# Sixty degrees of freedom and a sticky edge: a minibinder for a DUF961 protein

The surface covered by this minibinder is a largely hydrophobic stretch of β-strands and adjoining loops on a bacterial DUF961 domain-containing protein. Along with greasy side chains, it offers exposed backbone groups that can form hydrogen bonds.

Target sequence: MNQQIILLYAGQYRIVDERTGEINEGVTCNYYFNTNLTAEDHENGTKGTRPAKGVMDYETMSKIKKAPALYNAEFELKIGADMKPVLRVKDLEFVDEVQIVPLGVLQAAAAAETGDSKEAKDSKVSKEVKK

Starting binder, 91 residues: SSKKEREIRRIFRKVLRELEKEYGDKISRMELIKLALKRIAKDRPDIARFFRKQLAAVEEEFEALGINSPQADELFEQALDQLMQKYARMN

Modelled complex:
């Protein structure tokens, strides 16, 4: 299953049990499954969207260029021995960087640009549409 | 294990085919599977109880993460497939 995500954090770990020699390794991550994230109020009084927690193979860290960033992710669901569902990130492909910008700042910048170039923007759009 | 797995898959396939004819694409695949469990409960309540419990945990994860169709449907089917294997091994 493929989905574009916002990866917020990834941390690689490798722990070796000194008694048995067993290796526990991987990558933990936090991400938003939906990239069109907006402010939300919920019926129970909670606000916003909690980022997902995920796990990846140790080797997948080499595909993580930056965070926060936009990635094409391949997911699989695994039911563990304890019968608990785990959504695993099987693979990642870097797409682009992301920024979190206050909406008021972004709207003010867009309004200033639209105000200055509104006639030019409208002219460009009309010209492209008629083409 | 193989025989039990084939039996459980046959039960689900029969009921899901009937519901697919009845509902088509009017409801999500995830909802179709949940309806199948209700029908299975009439004849095999032990099976329905197990799958309903385990798939409810999967659905809770989807709601917490904001996972919707069609991604939710694909992952829910993956869960169902794995649960059929695990059920067969437990019995």
């Amino acid at each position: 299953m493929n989905q574009q995500i916002i990866l917020l954090y990834a941390g690689q770990y490798r722990i070796v049990d000194e008694r048995t020699g067993e290796i526990n390794e991987g990558v933990t991550c936090n991400y938003y499954f939906n990239t069109n994230l907006t402010a939300e109020d919920h019926e129970n009084g909670t606000k916003g969207t909690r980022p997902a927690k995920g796990v990846m193979d140790y080797e997948t860290m080499s595909k993580i260029k930056k965070a926060p960033a936009l990635y094409n992710a391949e997911f699989e669901l695994k039911i563990g021995a304890d019968m608990k569902p785990v959504l695993r990130v099987k693979d990642l492909e870097f797409v682009d960087e992301v920024q979190i910008v206050p909406l008021g700042v972004l709207q003010a910048a867009a309004a200033a640009e639209t105000g200055d170039s509104k006639e030019a923007k409208d002219s460009k759009v009309s010209k492209e549409v008629k083409k | 294990s193989s025989k039990k797995e084939r039996e459980i898959r046959r039960i689900f396939r029969k009921v899901l085919r009937e519901l697919e004819k009845e509902y088509g694409d009017k409801i999500s695949r995830m909802e179709l599977i949940k309806l199948a469990l209700k029908r299975i409960a009439k004849d095999r309540p032990d099976i329905a109880r197990f799958f309903r419990k385990q798939l409810a945990a999967v659905e809770e994860e989807f709601e917490a993460l904001g996972i919707n169709s069609p991604q939710a449907d694909e992952l829910f089917e993956q869960a169902l497939d794995q649960l059929m294997q695990k059920y067969a091994r437990m019995n």

In the starting model, the binder's third helix lay across target Ala52, Leu77, Met83 and Pro85. The loop after it met target Phe33, and the fourth helix ran from target Met1 to Ile79, with binder Gln78, Gln82 and Lys86 hydrogen-bonding to the target's backbone.

All structures and binding outcomes here were computed, not measured. A script chose the binder mutations, and each variant was built on and compared with the best design so far, the incumbent.

## Q71N

Shortening Gln71 in the binder's fourth helix to asparagine left predicted binding about the same. The smaller amide still touched target Met1 and Phe33 and hydrogen-bonded to target Gln3, so it apparently did the same job. The starting design stayed.

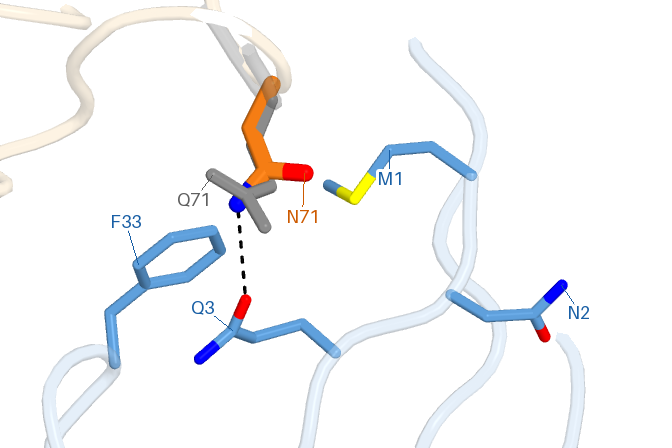
Q71N beside target Met1, Asn2, Gln3 and Phe33, with the old side chain gray, the new one orange and target residues blue. These views use one predicted model apiece and draw its polar contacts as dashes; the text counts only contacts that most of the models share.

## Q54N, V58L, I67E and E74D

This variant was expected to be a far weaker binder and was dropped. The original residues had rested on target Met83, Pro85, Phe33 and Met1, respectively. Replacing a hydrophobic contact at Phe33 with a charge may have been costly, but the variant could not be placed reliably on the target, and no single mutation can be blamed.

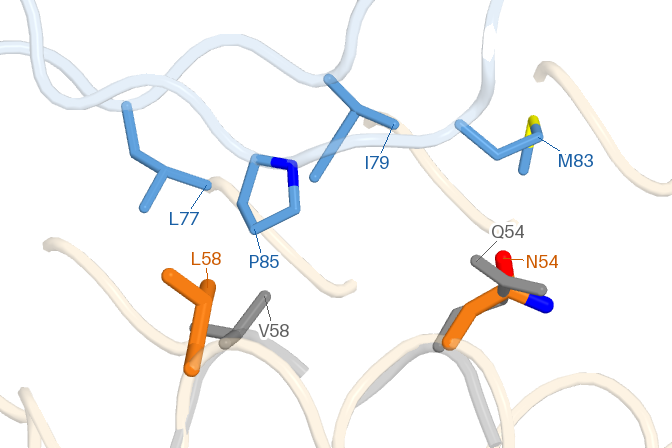
V58L and Q54N near target Leu77, Ile79, Met83 and Pro85, with the variant laid onto the earlier design's pose.

## E61L

With leucine replacing Glu61 in the third helix, the modelled interaction got stronger. The glutamate had made no lasting contact, whereas the leucine settled against target Pro85, and binder Leu75 also reached target Leu77. A nonpolar side chain probably suits the proline ring better than a carboxylate, which is costly to strip of water. This variant became the incumbent.

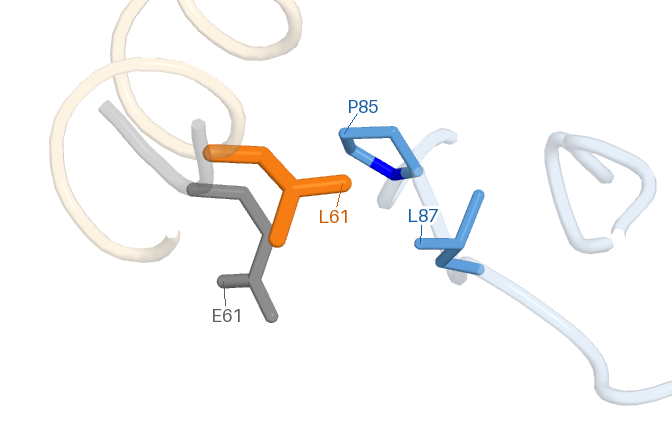
E61L with target Pro85 and Leu87.

## L65Q

Glutamine in place of Leu65, at the end of the third helix, scored level with the incumbent in silico. Both residues touched target Ala52. A backbone hydrogen bond to target Asn34 gave way to a hydrogen bond with target Tyr31, perhaps an even trade. The mutation was not kept.

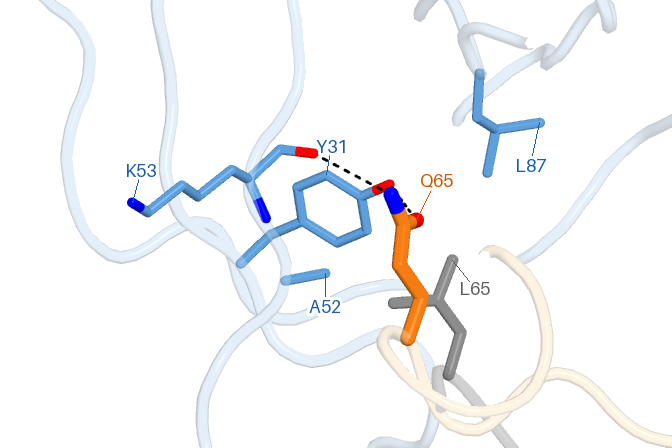
L65Q among target Tyr31, Ala52, Lys53 and Leu87.

## Q71L

Changing binder Gln71 to leucine was expected neither to help nor to hurt. The leucine stayed against target Met1 and replaced the hydrogen bond to target Gln3 with a nonpolar contact. Binder residues 65 and 66 lost their backbone bonds to target Asn34, and binder Leu75 left target Met1. The bond to Gln3 seemed dispensable, but the incumbent stood.

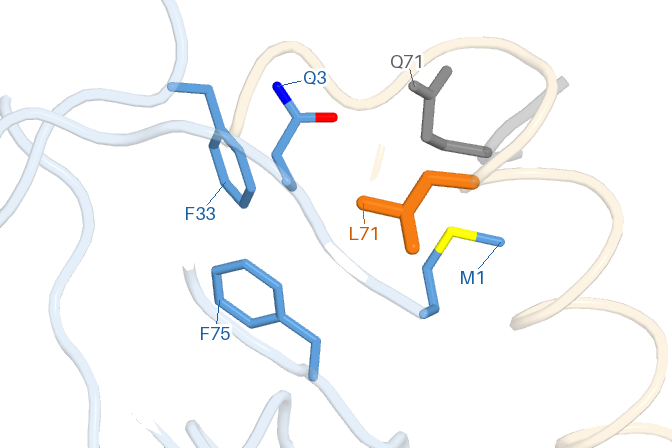
Q71L with target Met1, Gln3, Phe33 and Phe75.

## N68P

Proline at position 68, in the binder's loop, underperformed in silico. Asn68 had no persistent partner, and the proline only grazed target Phe33. Meanwhile, binder Phe62 came away from target Leu77, and the backbone bonds to target Asn34 disappeared. Proline restricts the backbone, which may have shifted this version of the loop for little return. The variant was set aside.

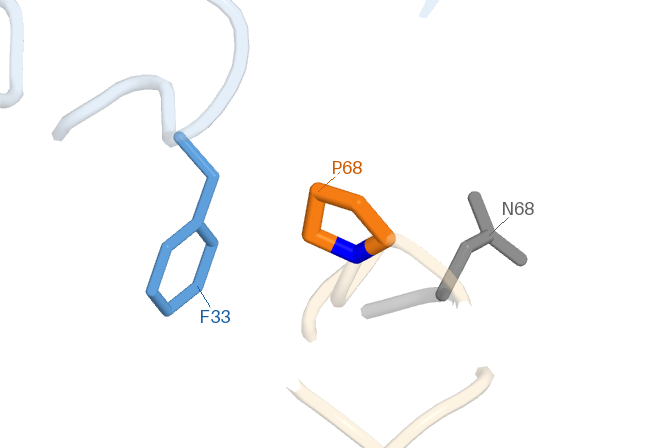
N68P near target Phe33, with the old binder laid onto the new pose.

## A79V

Enlarging Ala79 in the fourth helix to valine weakened the modelled interaction. Alanine had only brushed target Leu77 and Ile79. Valine pressed against Leu77, while binder Leu65 lost its backbone bond to target Asn34. Space may be tight here, and β-branched valine is also a poorer helix former. Alanine was retained.

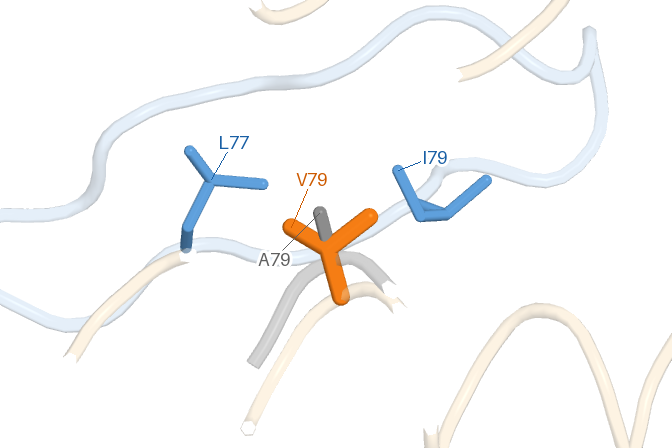
A79V facing target Leu77 and Ile79.

## I67R

Arginine in place of the loop's Ile67 was expected to hurt binding. Isoleucine had leaned on target Phe33, but arginine found no stable partner. The third helix rearranged its contacts, gaining target Gln3 and Val86 but losing Ala52 and Asn34. The aromatic ring likely favors a compact hydrophobic neighbor over a long, charged one, and the mutation was discarded.

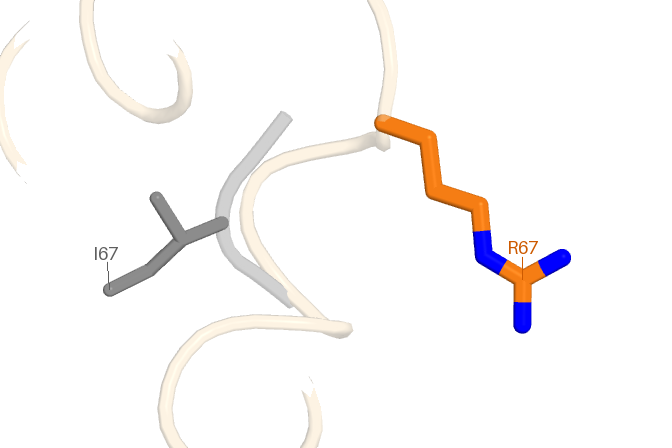
I67R with the old binder laid onto the new pose and no target residue close enough to draw.

## Q54H, L65Q, I67V and Q71L

Together, these mutations were expected to make a stronger binder, and all were carried forward. Binder His54 kept the contact with target Met83, and Val67 kept the one with target Phe33. Binder Gln65 stayed on target Ala52 and, in place of the backbone bond to Asn34, hydrogen-bonded to the backbone of target Lys53. Binder Leu71 traded target Met1 and Gln3 for the rings of Phe33 and Phe75, a natural setting for leucine.

Elsewhere, binder Val58 reached target Leu77 and binder Leu61 reached target Val86, though binder Leu75 left target Met1 and Leu87. L65Q and Q71L had each been neutral alone, so the gain may reflect cooperation or the other two mutations.

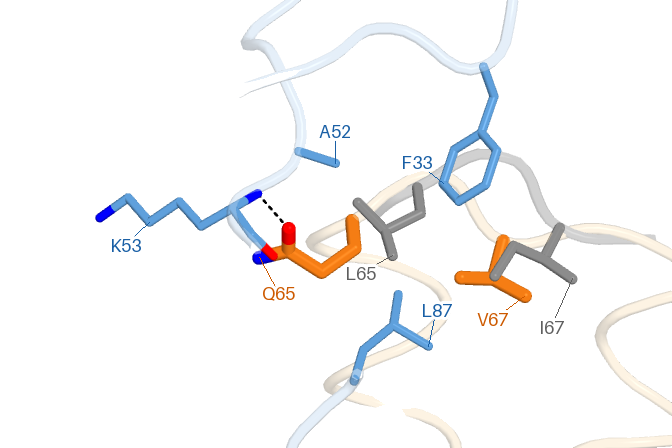
L65Q and I67V with target Phe33, Ala52, Lys53 and Leu87.

## I47V, N68P, P70K and E74Y

This set outperformed the incumbent in silico and replaced it. Binder Tyr74 took over from glutamate against target Met1, offering an aromatic face of the kind methionine often favors. Lys70 skimmed Met1, where proline had made firmer contact, and position 47 remained away from the target. Binder Pro68 now sat against target Phe33, and binder Leu71 added target Gln3.

N68P had been unfavorable alone. Its new neighbors may have accommodated it better, or the other mutations may have outweighed its cost.

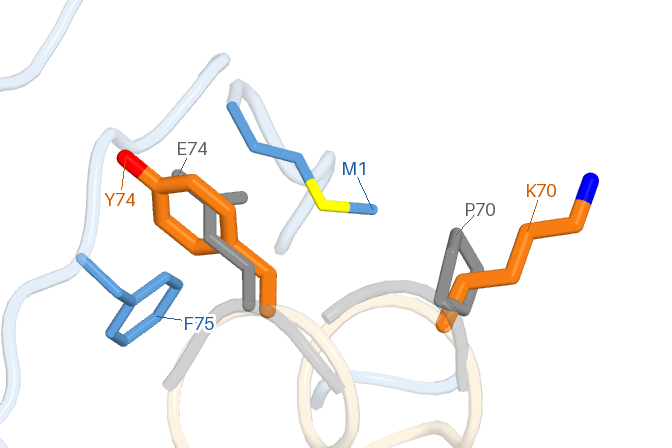
E74Y and P70K near target Met1 and Phe75.

## K70A

Trimming binder Lys70 to alanine made no appreciable difference to predicted binding. Both residues made only glancing contact with target Met1, suggesting that the lysine's length and charge contributed little. Lys70 stayed.

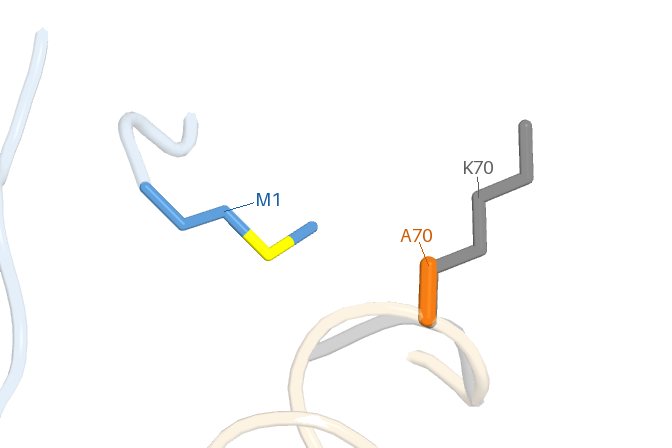
K70A beside target Met1.

## A57F, A79W, Q82I and K86Y

The modelled interaction got weaker with these mutations, and none was kept. Binder Phe57 added target Lys84 to alanine's contact with Pro85, and binder Trp79 spread over target Leu77, Ile79 and Pro85. However, binder Ile82 and Tyr86 offered only packing where glutamine and lysine had hydrogen-bonded to the backbone of target Leu77, Ile79 and Gly80.

Binder Phe50 and His54 also lost target Met83, and binder Leu83 lost target Ile79. The added bulk may have propped the surfaces apart while leaving backbone groups unpaired.

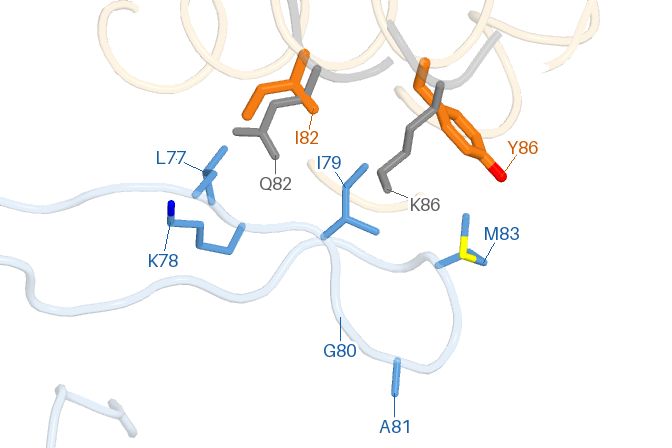
K86Y and Q82I along target Leu77, Lys78, Ile79, Gly80, Ala81 and Met83.

## H54K, G66A, K70E and L75W

This combination scored far below the incumbent in silico and was rejected. Binder Lys54 still touched target Met83, Ala66 brushed target Thr49 and Arg50 as well as Phe33, and Glu70 lost lysine's faint contact with target Met1.

Binder Leu75 had fitted against target Phe75, Glu76 and Leu77. Tryptophan left Glu76 and extended to target Met1, Phe33 and Leu87, while binder Val58, Leu61 and Leu71 lost target Leu77, Leu87 and Phe75, respectively. Crowding by the large ring is plausible, though losing the loop's flexible glycine could also have mattered.

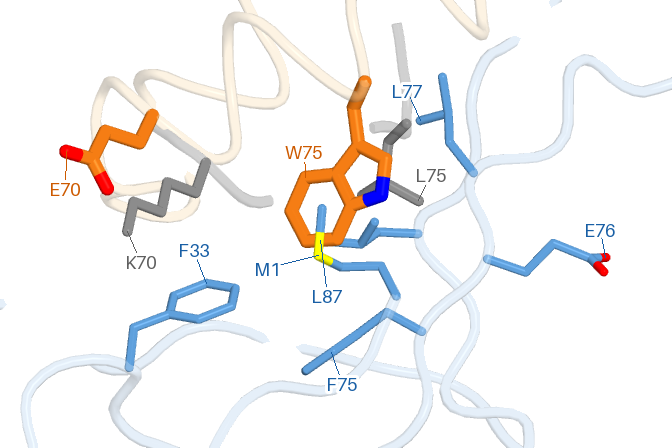
L75W and K70E with target Met1, Phe33, Phe75, Glu76, Leu77 and Leu87.

## L71F

Swapping binder Leu71 for phenylalanine gave what was expected to be a weaker binder. The ring kept target Gln3, Phe33 and Phe75 and added Met1. Yet binder Leu75 moved from target Phe75 toward Leu87, and binder Val58 and Leu61 lost target Leu77 and Leu87. The larger residue seems to have gained contact at its neighbors' expense, so leucine remained.

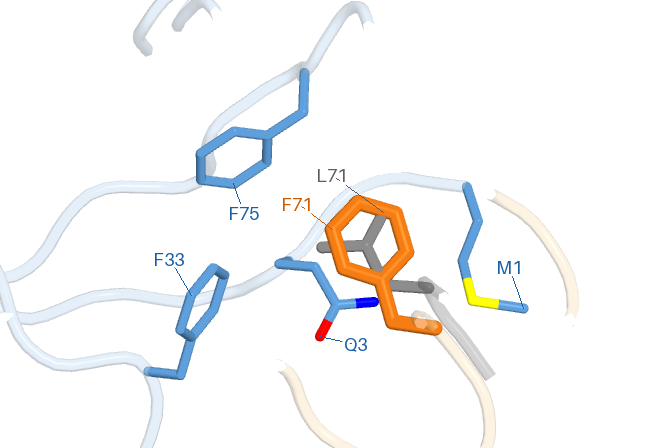
L71F among target Met1, Gln3, Phe33 and Phe75.

## F50Y

Tyrosine for Phe50 in the third helix left the modelled interaction essentially unchanged. Either ring lay against target Met83, and the added hydroxyl found no hydrogen-bonding partner on the target. The incumbent held.

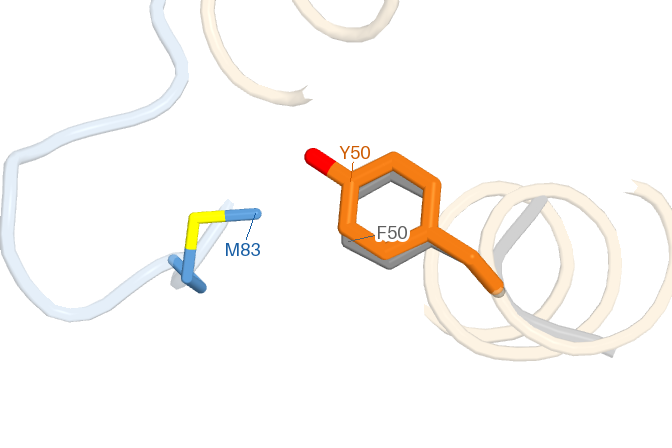
F50Y next to target Met83.

## V58N, L61I, Y74F and L75V

These substitutions were expected to hurt badly and were not adopted. Binder Asn58 put a polar amide against target Leu77 and Pro85, where valine had been. Binder Ile61 kept target Pro85 but lost Val86 and Leu87, and binder Val75 touched only target Leu87, abandoning Phe75, Glu76 and Leu77. Binder Phe74 preserved the contact with target Met1. Shorter reach and misplaced polarity probably degraded the hydrophobic center, though their shares cannot be separated.

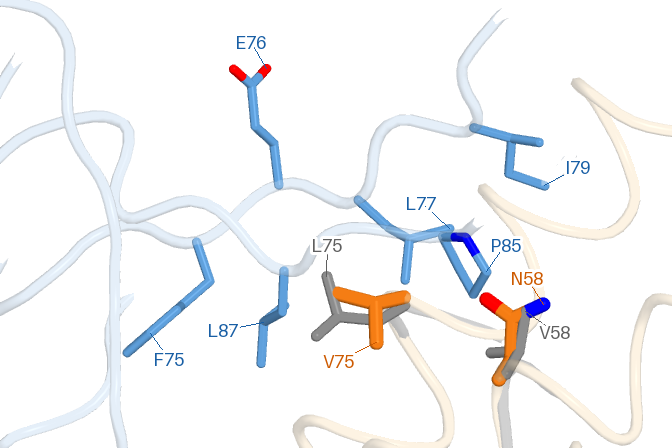
L75V and V58N with target Phe75, Glu76, Leu77, Ile79, Pro85 and Leu87.

## What this target wants

The best design carried I47V, Q54H, E61L, L65Q, I67V, N68P, P70K, Q71L and E74Y. It was expected to be a far stronger binder than the starting design, and its interface was modelled with confidence.

Final binder: SSKKEREIRRIFRKVLRELEKEYGDKISRMELIKLALKRIAKDRPDVARFFRKHLAAVEELFEAQGVPSKLADYLFEQALDQLMQKYARMN

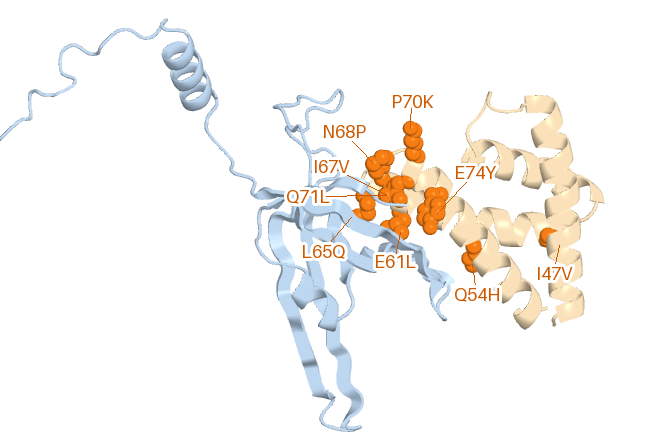
The final complex, with the target pale blue, the binder pale orange and side chains that differ from the start as orange spheres.

The predictions favor medium-sized aliphatic side chains at the center: binder Val58, Leu61, Leu71 and Leu75 against target Phe33, Phe75, Leu77 and Pro85 through Leu87. Leu61 has the clearest support, having improved predicted binding on its own. Around this center, they favor a compact hydrophobic residue at binder position 67 for target Phe33, and are compatible with aromatics at 50 and 74 for target Met83 and Met1.

The target's exposed backbone appears to want hydrogen-bonding partners, supplied by binder Gln65, Gln78, Gln82 and Lys86. Binder position 70 tolerated lysine or alanine, while Pro68 appeared in an improved design only alongside other changes.

The predictions argue against charge at binder position 67 and against enlarging Ala79 or Leu71. More tentatively, since these changes came in groups, they disfavor polarity at 58, a much larger or smaller residue at 75, and hydrophobic replacements for the hydrogen-bond donors at 82 and 86.